Redesigning a minibinder against an Acetobacter Lrp/AsnC regulator

The target, an Acetobacter Lrp/AsnC transcriptional regulator: MSLKLDHLDRALLRTLQQDASLSQRDLAEKVGMSQNACWRRLQALKAAGILRGQTVVLDRASIEMDLTVIVLVKTRHHAKEWLDNFKKVVLSIPNIVDFYRIAGDYDYMLKIVAKDMNAFDTIYRRMIEHIDLDTVTSYMAMEAIADNRPLPL

The starting 70-residue minibinder: SFQFRLLEQVLDLQDRYAGDPRPVFQPGFDLEDAKRQAAEARAAGPAAQEAAVRRLEPFLVLTFRPLPRR

The predicted pose of the binder on its target:
Amino acid sequence: MSLKLDHLDRALLRTLQQDASLSQRDLAEKVGMSQNACWRRLQALKAAGILRGQTVVLDRASIEMDLTVIVLVKTRHHAKEWLDNFKKVVLSIPNIVDFYRIAGDYDYMLKIVAKDMNAFDTIYRRMIEHIDLDTVTSYMAMEAIADNRPLPL
Amino acid sequence: SFQFRLLEQVLDLQDRYAGDPRPVFQPGFDLEDAKRQAAEARAAGPAAQEAAVRRLEPFLVLTFRPLPRR
């Protein structure tokens, strides 16, 4: 039962997803529990692997990463060696921030972030010229209405 | 605006690929007409630019297919 999230565990996680810089004192106060109870719950969540760490959120315009492109990939190759090479190339490109195998007419989805279309084109050429692909279709995100929202708890 | 600037960049990239047989353009797309519409909108201002984005947005897709082999 220590692996099931109760109401207070969920409140802690929701609060941390909004602001992980809170002290344990401020976090406990905000959720409405003692500092000792907060500490115990956080340790249990870490030990269970549910709370995996923390990071920072960046303003993409300020770091010149305004462009997002959704790339759908179709392949006729199903051999392990092809897939290992595809993964190796994709994971070597830091601008590719999401990489999914998907069901349907396409086999993979990539989310690529870049400064502009010229930077995207460089990444695109690296992919299509170093990996034997069938169809590659790229959709430009015209607006980032919502991106990387907290998980619902 | 970001959307209009992105439109111009995509059209420029499509123009650079026009001689490459691998790109597949959307049905009904006329690159030279699209470039003309974008240039007119740039001169006419923000409302015209927003309208040009809405008209051309369905064509801002890059698709590459492999060449047929012998």

The site combines a target helix, carrying M117, N118, F120, D121, Y124, R125 and I128, with a strand running from D134 to M140. M142 and the target's D66 and L67 lie nearby. The binder lays its first helix over this surface and pairs a short strand with the target's, through the backbones of L62 and F64. Below, residues numbered above 100 are the target's, and the rest are the binder's unless stated otherwise.

All structures and binding effects here are predictions from modelled interfaces, not measurements. Each variant is built on the current lead, initially the starting design.

We begin with F2→H + Q3→L + R16→V + F64→W. F2 rests on target D66, Q3 and R16 hydrogen-bond to the M142 backbone and N118 respectively, and F64 lies against Y124. Versus the current lead, this variant is predicted to be the weaker binder. W64 extends to I128 and V136, but L3 and V16 cannot make the side-chain hydrogen bonds, and the extra packing apparently fails to compensate.

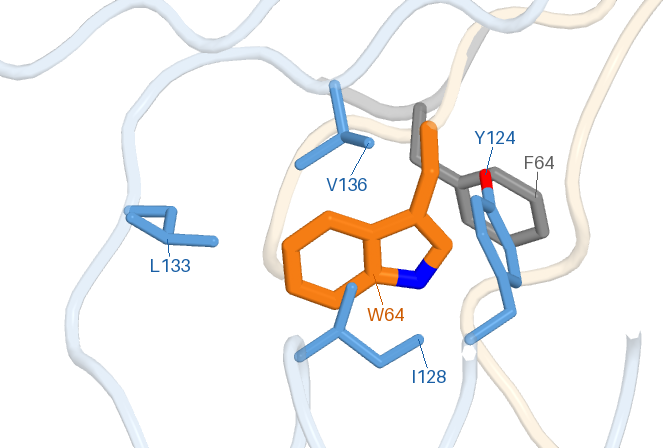
F64→W beside target Y124, I128, L133 and V136, with the old side chain gray, the new one orange and target residues blue. These views use one predicted model apiece and draw its polar contacts as dashes; the discussion ignores those that don't recur across predictions.

Next is F2→R + V10→T + P23→F + F64→R. Here V10 touches M117 and M140, P23 has no steady partner, and the phenylalanines meet target D66 and Y124. The modelled interface is plausibly more stable, and this becomes the current lead. R2 forms a salt bridge with target D66, T10 keeps M140, and F23 takes over Y124 while R64 lies against I128. R16 also gains a salt bridge to D121. Better charge pairing may help, though no edit can be credited alone.

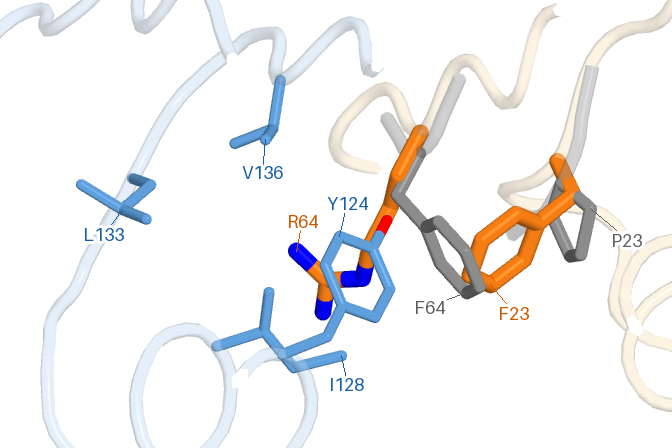
F64→R and P23→F with target Y124, I128, L133 and V136.

Q3→M + R16→N + Y17→R replaces a contact with M142, the R16 links to N118 and D121, and a tyrosine that hydrogen-bonds to D121 and R125. These edits are predicted to lower binding. M3 adds E143, but N16 finds no steady partner. R17 pairs with D121 at the likely cost of bringing positive charge close to R125.

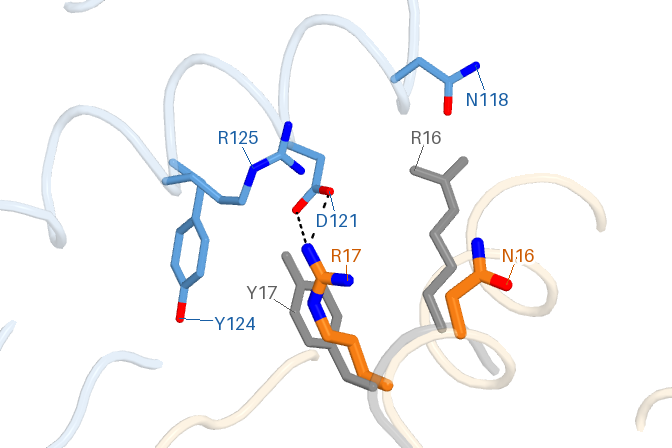
Y17→R and R16→N with target N118, D121, Y124 and R125.

In L13→K + R16→A + L62→E, the outgoing L13 sits on M117, F120 and D121, R16 holds N118 and D121, and L62 touches Y124. The computed effect on binding is negative. K13 picks up the D121 salt bridge but leaves F120, and A16 makes no lasting contact. E62 keeps the strand pairing while placing a carboxylate against M140, probably a poor match for that nonpolar patch.

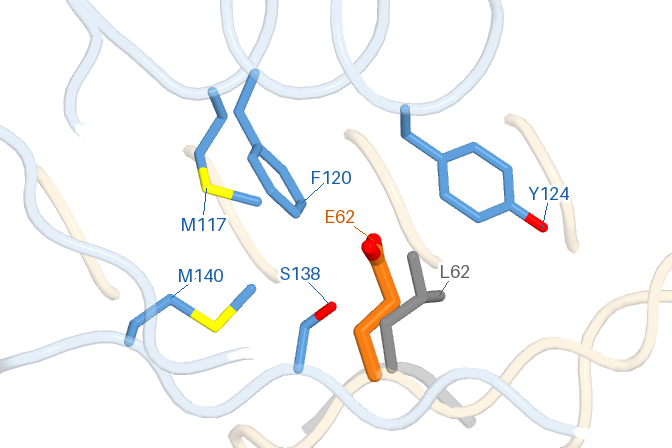
L62→E with target M117, F120, Y124, S138 and M140.

Q9→I + L13→F + R64→Q alters a glutamine hydrogen-bonded to the M117 backbone, the leucine beside it, and the arginine on I128. Predicted affinity goes down. F13 keeps the leucine's partners, but I9 loses the hydrogen bond, and Q64 trades I128 for a hydrogen bond to Y124. Either change could be responsible.

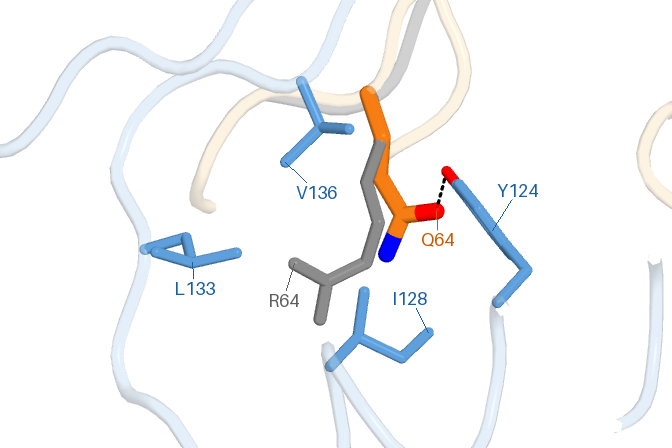
R64→Q with target Y124, I128, L133 and V136.

R2→N + Y17→F + V61→I changes the partners of target D66, of D121 and R125, and of Y139. The variant is expected to be a weaker binder than the current lead. I61 still meets Y139, but N2 lets go of target D66. F17 packs against Y124 and R125 without the tyrosine's hydrogen bonds, which suggests that the hydroxyl contributes along with the ring.

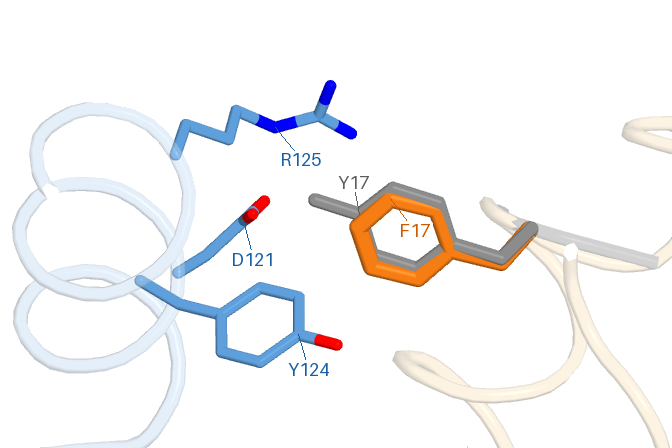
Y17→F with target D121, Y124 and R125.

Y17→L + F23→Y + R64→Q involves both aromatics resting on Y124, plus the I128 contact. The computed interface is plausibly less stable. L17 only grazes R125, and Y23 only grazes Y124. Q64 again turns from I128 to Y124, which seemingly cannot replace the lost ring packing and Y17 hydrogen bonds.

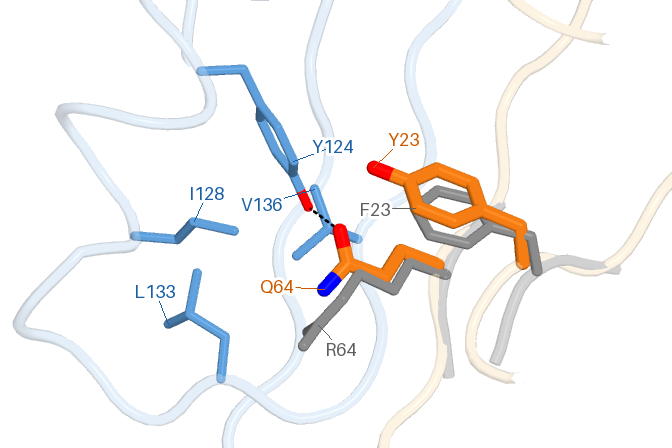
R64→Q and F23→Y with target Y124, I128, L133 and V136.

With T10→F + L60→M + R64→P, the old contacts are M140, M142 and I128 respectively, along with the backbone pairing of R64 to V136. Here the edits sharply lower modelled binding. F10 and M60 still find methionines, but P64 loses the hydrogen bonding to V136. Proline has no amide hydrogen to donate, making it the natural suspect in a paired strand.

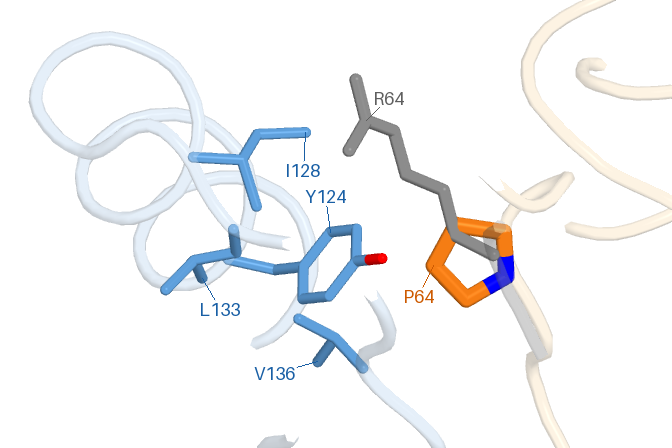
R64→P with target Y124, I128, L133 and V136.

Y17→H + L60→Y + R69→K replaces the tyrosine at D121 and R125, the leucine on M142, and an arginine near the like-charged target R76. The predicted effect is strongly negative. H17 preserves the hydrogen bonds but not the packing, and Y60 leaves M142 to brush S138. K69 makes no steady contact, so any relief from repulsion seems outweighed by lost packing.

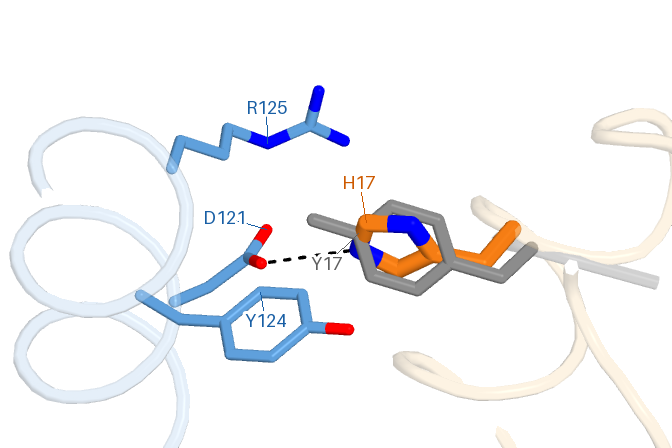
Y17→H with target D121, Y124 and R125.

Then comes R2→K + Q26→R + T63→E. R2 pairs with target D66, Q26 has no regular partner, and T63 hydrogen-bonds to T137. Predicted affinity goes up, making this the current lead. K2 retains the salt bridge, E63 rests against T137, and R26 hydrogen-bonds to Y139. The unedited R22 now reaches the backbones of L133 and D134, so the gain may come from this loop gripping the target strand and the residue just before it.

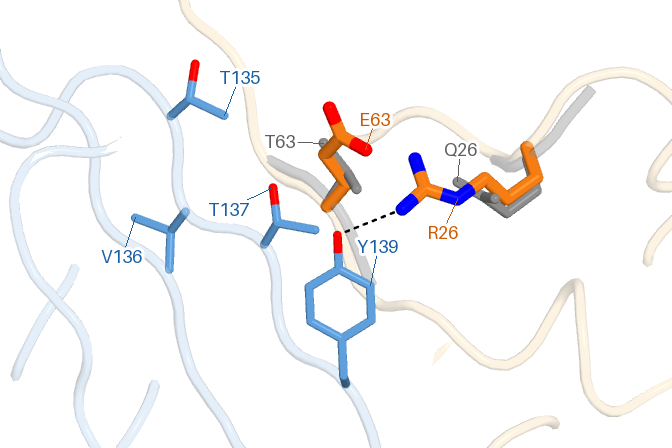
T63→E and Q26→R with target T135, V136, T137 and Y139.

Q9→H + T10→R + R22→Q + R64→D changes residues touching M117, M140, the L133–D134 backbone and I128, in that order. This is predicted to be a much weaker binder than the current lead. No reliable bound arrangement emerges, so contacts cannot explain the result. Charge beside M140, or a short acid beside I128, would be chemically awkward.

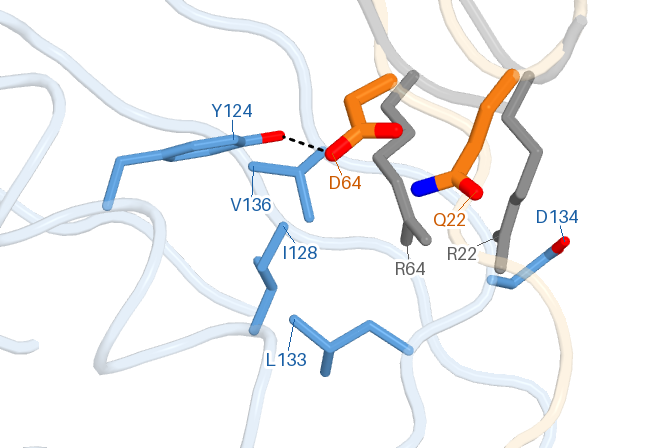
R64→D and R22→Q with target Y124, I128, L133, D134 and V136.

In K2→R + L6→Y + R22→Q + R65→S, K2 starts out paired with target D66, L6 on M142, R22 bonded to the target backbone, and R65 skimming D134 and T135. The modelled interface is plausibly less stable afterwards. Y6 reaches target L67 and the D66 backbone, but Q22 loses its hold, probably through shorter reach. R2 hardly meets target D66 this time, so its salt bridge appears to depend on its surroundings.

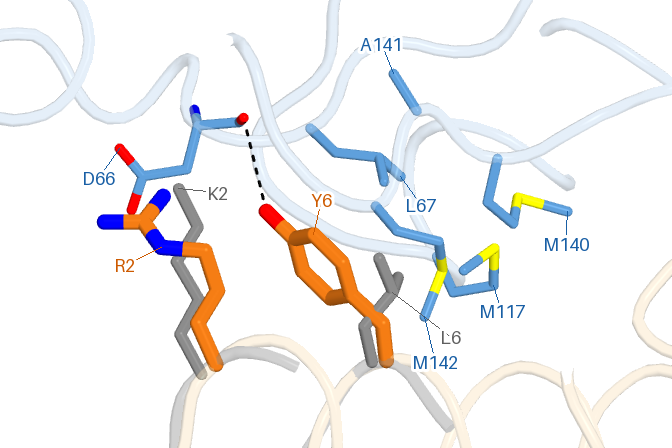
L6→Y and K2→R with target D66, L67, M117, M140, A141 and M142.

L6→V + Y17→I + R22→V + L60→R replaces both leucines on M142 and the hydrogen-bonding side chains of Y17 and R22. The combination is expected to lower binding greatly. The binder has no trustworthy placement, leaving the cause open, although neither I17 nor V22 could supply the old hydrogen bonds.

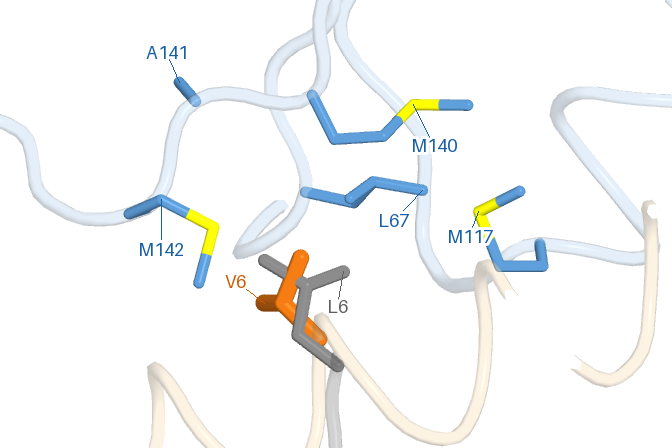
L6→V with target L67, M117, M140, A141 and M142.

E57→D + L60→A + R65→K shortens two side chains touching M142 and swaps the arginine skimming D134 and T135. The computed effect is strongly negative. Again the docking is too uncertain to read contacts from, but stripping carbon from around M142 is a reasonable explanation.

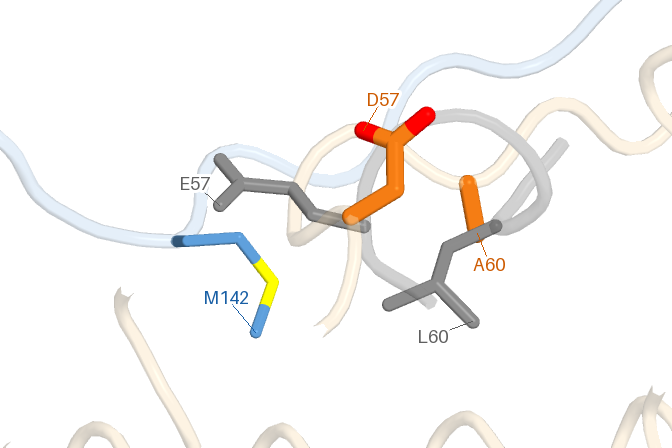
L60→A and E57→D with target M142.

Q9→K + R22→Q + L60→M + E63→V changes the partners of M117, the L133–D134 backbone, M142 and T137. Modelled affinity goes down. K9 stays on M117, but Q22 disengages, M60 drifts off M142, and V63 makes only glancing contact. R26 also loses Y139, suggesting a general loosening along the target strand.

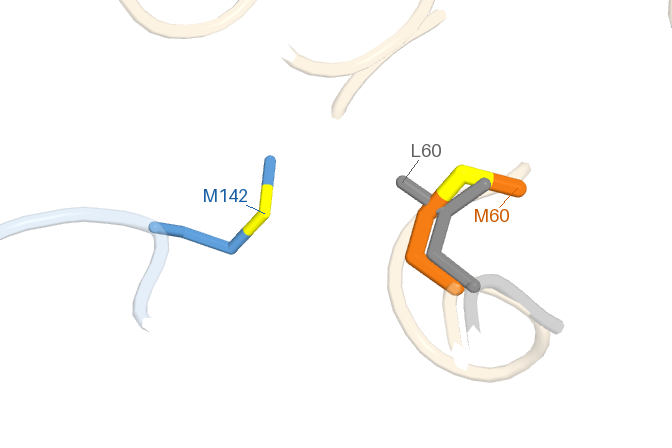
L60→M with target M142.

In L6→D + R64→Q + P66→H, the outgoing residues touch M142, I128 and D134 respectively. The variant is predicted to be a weaker binder than the current lead. Binder H66 adds L133 and a backbone hydrogen bond to D134, but Q64 once more gives up I128. D6 puts a charge against M140, likely an unfavorable place to shed its water.

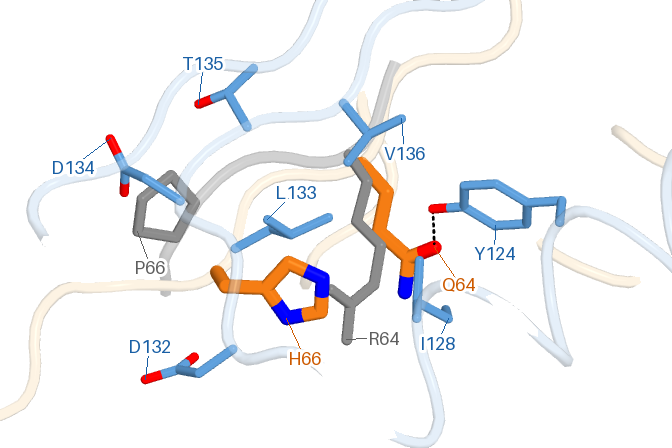
R64→Q and P66→H with target Y124, I128 and D132 through V136.

L13→Q + L60→E + R64→Y replaces the leucine on M117, F120 and D121, the leucine on M142, and the arginine on I128. The computed interface is plausibly far less stable. Y64 keeps I128 and the strand pairing, but Q13 leaves F120, despite hydrogen-bonding to D121, and E60 scarcely reaches the methionines. Making two nonpolar contacts polar is the likely cost.

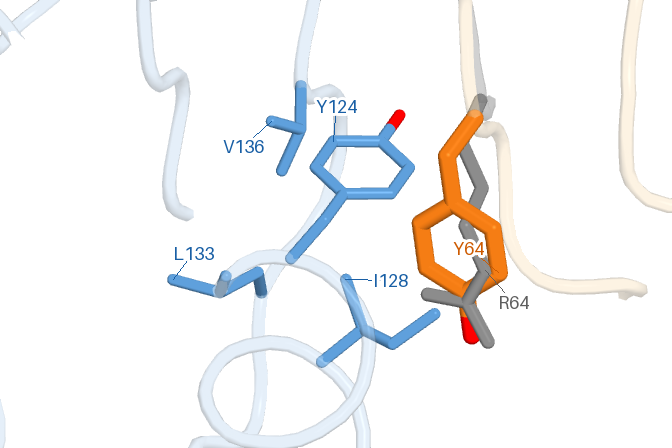
R64→Y with target Y124, I128, L133 and V136.

R16→F + R22→E + E63→Y + R65→K removes the arginines holding N118 and D121 and the L133–D134 backbone, and changes residues near T137 and T135. Predicted binding falls steeply. Y63 and K65 touch those threonines, but F16 merely brushes R125, and E22 has no steady partner. A carboxylate cannot donate hydrogen bonds as arginine does, and nearby D134 may repel it.

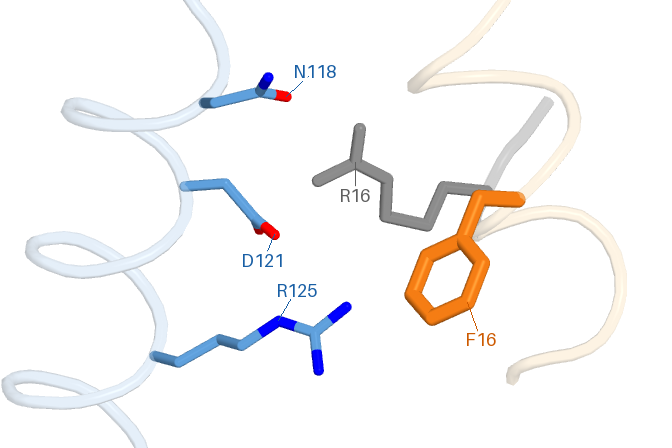
R16→F with target N118, D121 and R125.

L6→F + Q9→R + V61→I enlarges the residues resting on M142, M117 and Y139. The modelled effect is strongly negative. All keep their partners, while R26 loses its hydrogen bond to Y139. These contacts do not readily explain so large a drop.

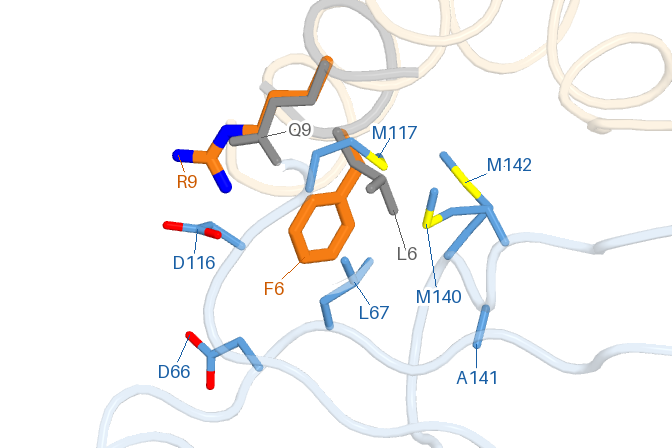
L6→F and Q9→R with target D66, L67, D116, M117, M140, A141 and M142.

The best design overall carries F2→K + V10→T + P23→F + Q26→R + T63→E + F64→R. Its interface is confidently modelled, and it is predicted to bind far better than the start.

Its sequence is: SKQFRLLEQTLDLQDRYAGDPRFVFRPGFDLEDAKRQAAEARAAGPAAQEAAVRRLEPFLVLERRPLPRR

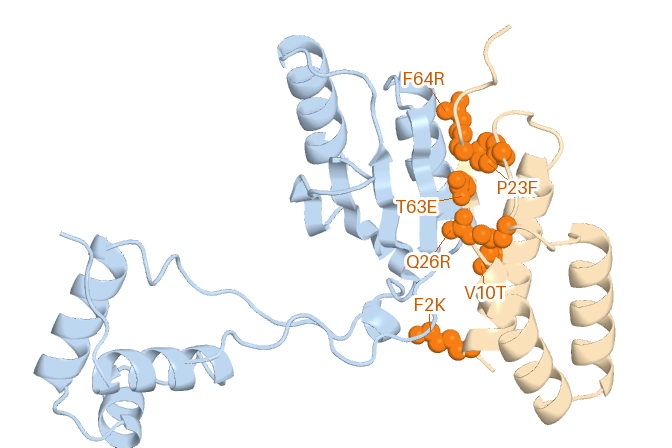
The final complex, with the target pale blue, the binder pale orange and side chains that differ from the start shown as orange spheres.

What the predictions favor is a paired strand with nonpolar packing beside it and polar contacts around it, though edits always came in groups and individual preferences are inferred. The binder's backbone at 62 and 64 should pair with S138 and V136. Leucines at 6 and 60 cover M142, leucine at 13 covers M117 and F120, and a small threonine at 10 fits against M140. F23 and L62 pack around Y124, with arginine at 64 reaching I128.

On the polar side, the models prefer a positive residue at 2 for target D66, arginine at 16 for N118 and D121, and tyrosine at 17, which offers both packing and hydrogen bonds to D121 and R125. Arginines at 22 and 26 reach the L133–D134 backbone and Y139. The changes to avoid are proline at 64, charges against the methionines, shortening the arginines, and replacing L60 or Y17. Extra bulk is no dependable route to better predicted binding, even when the old contacts survive.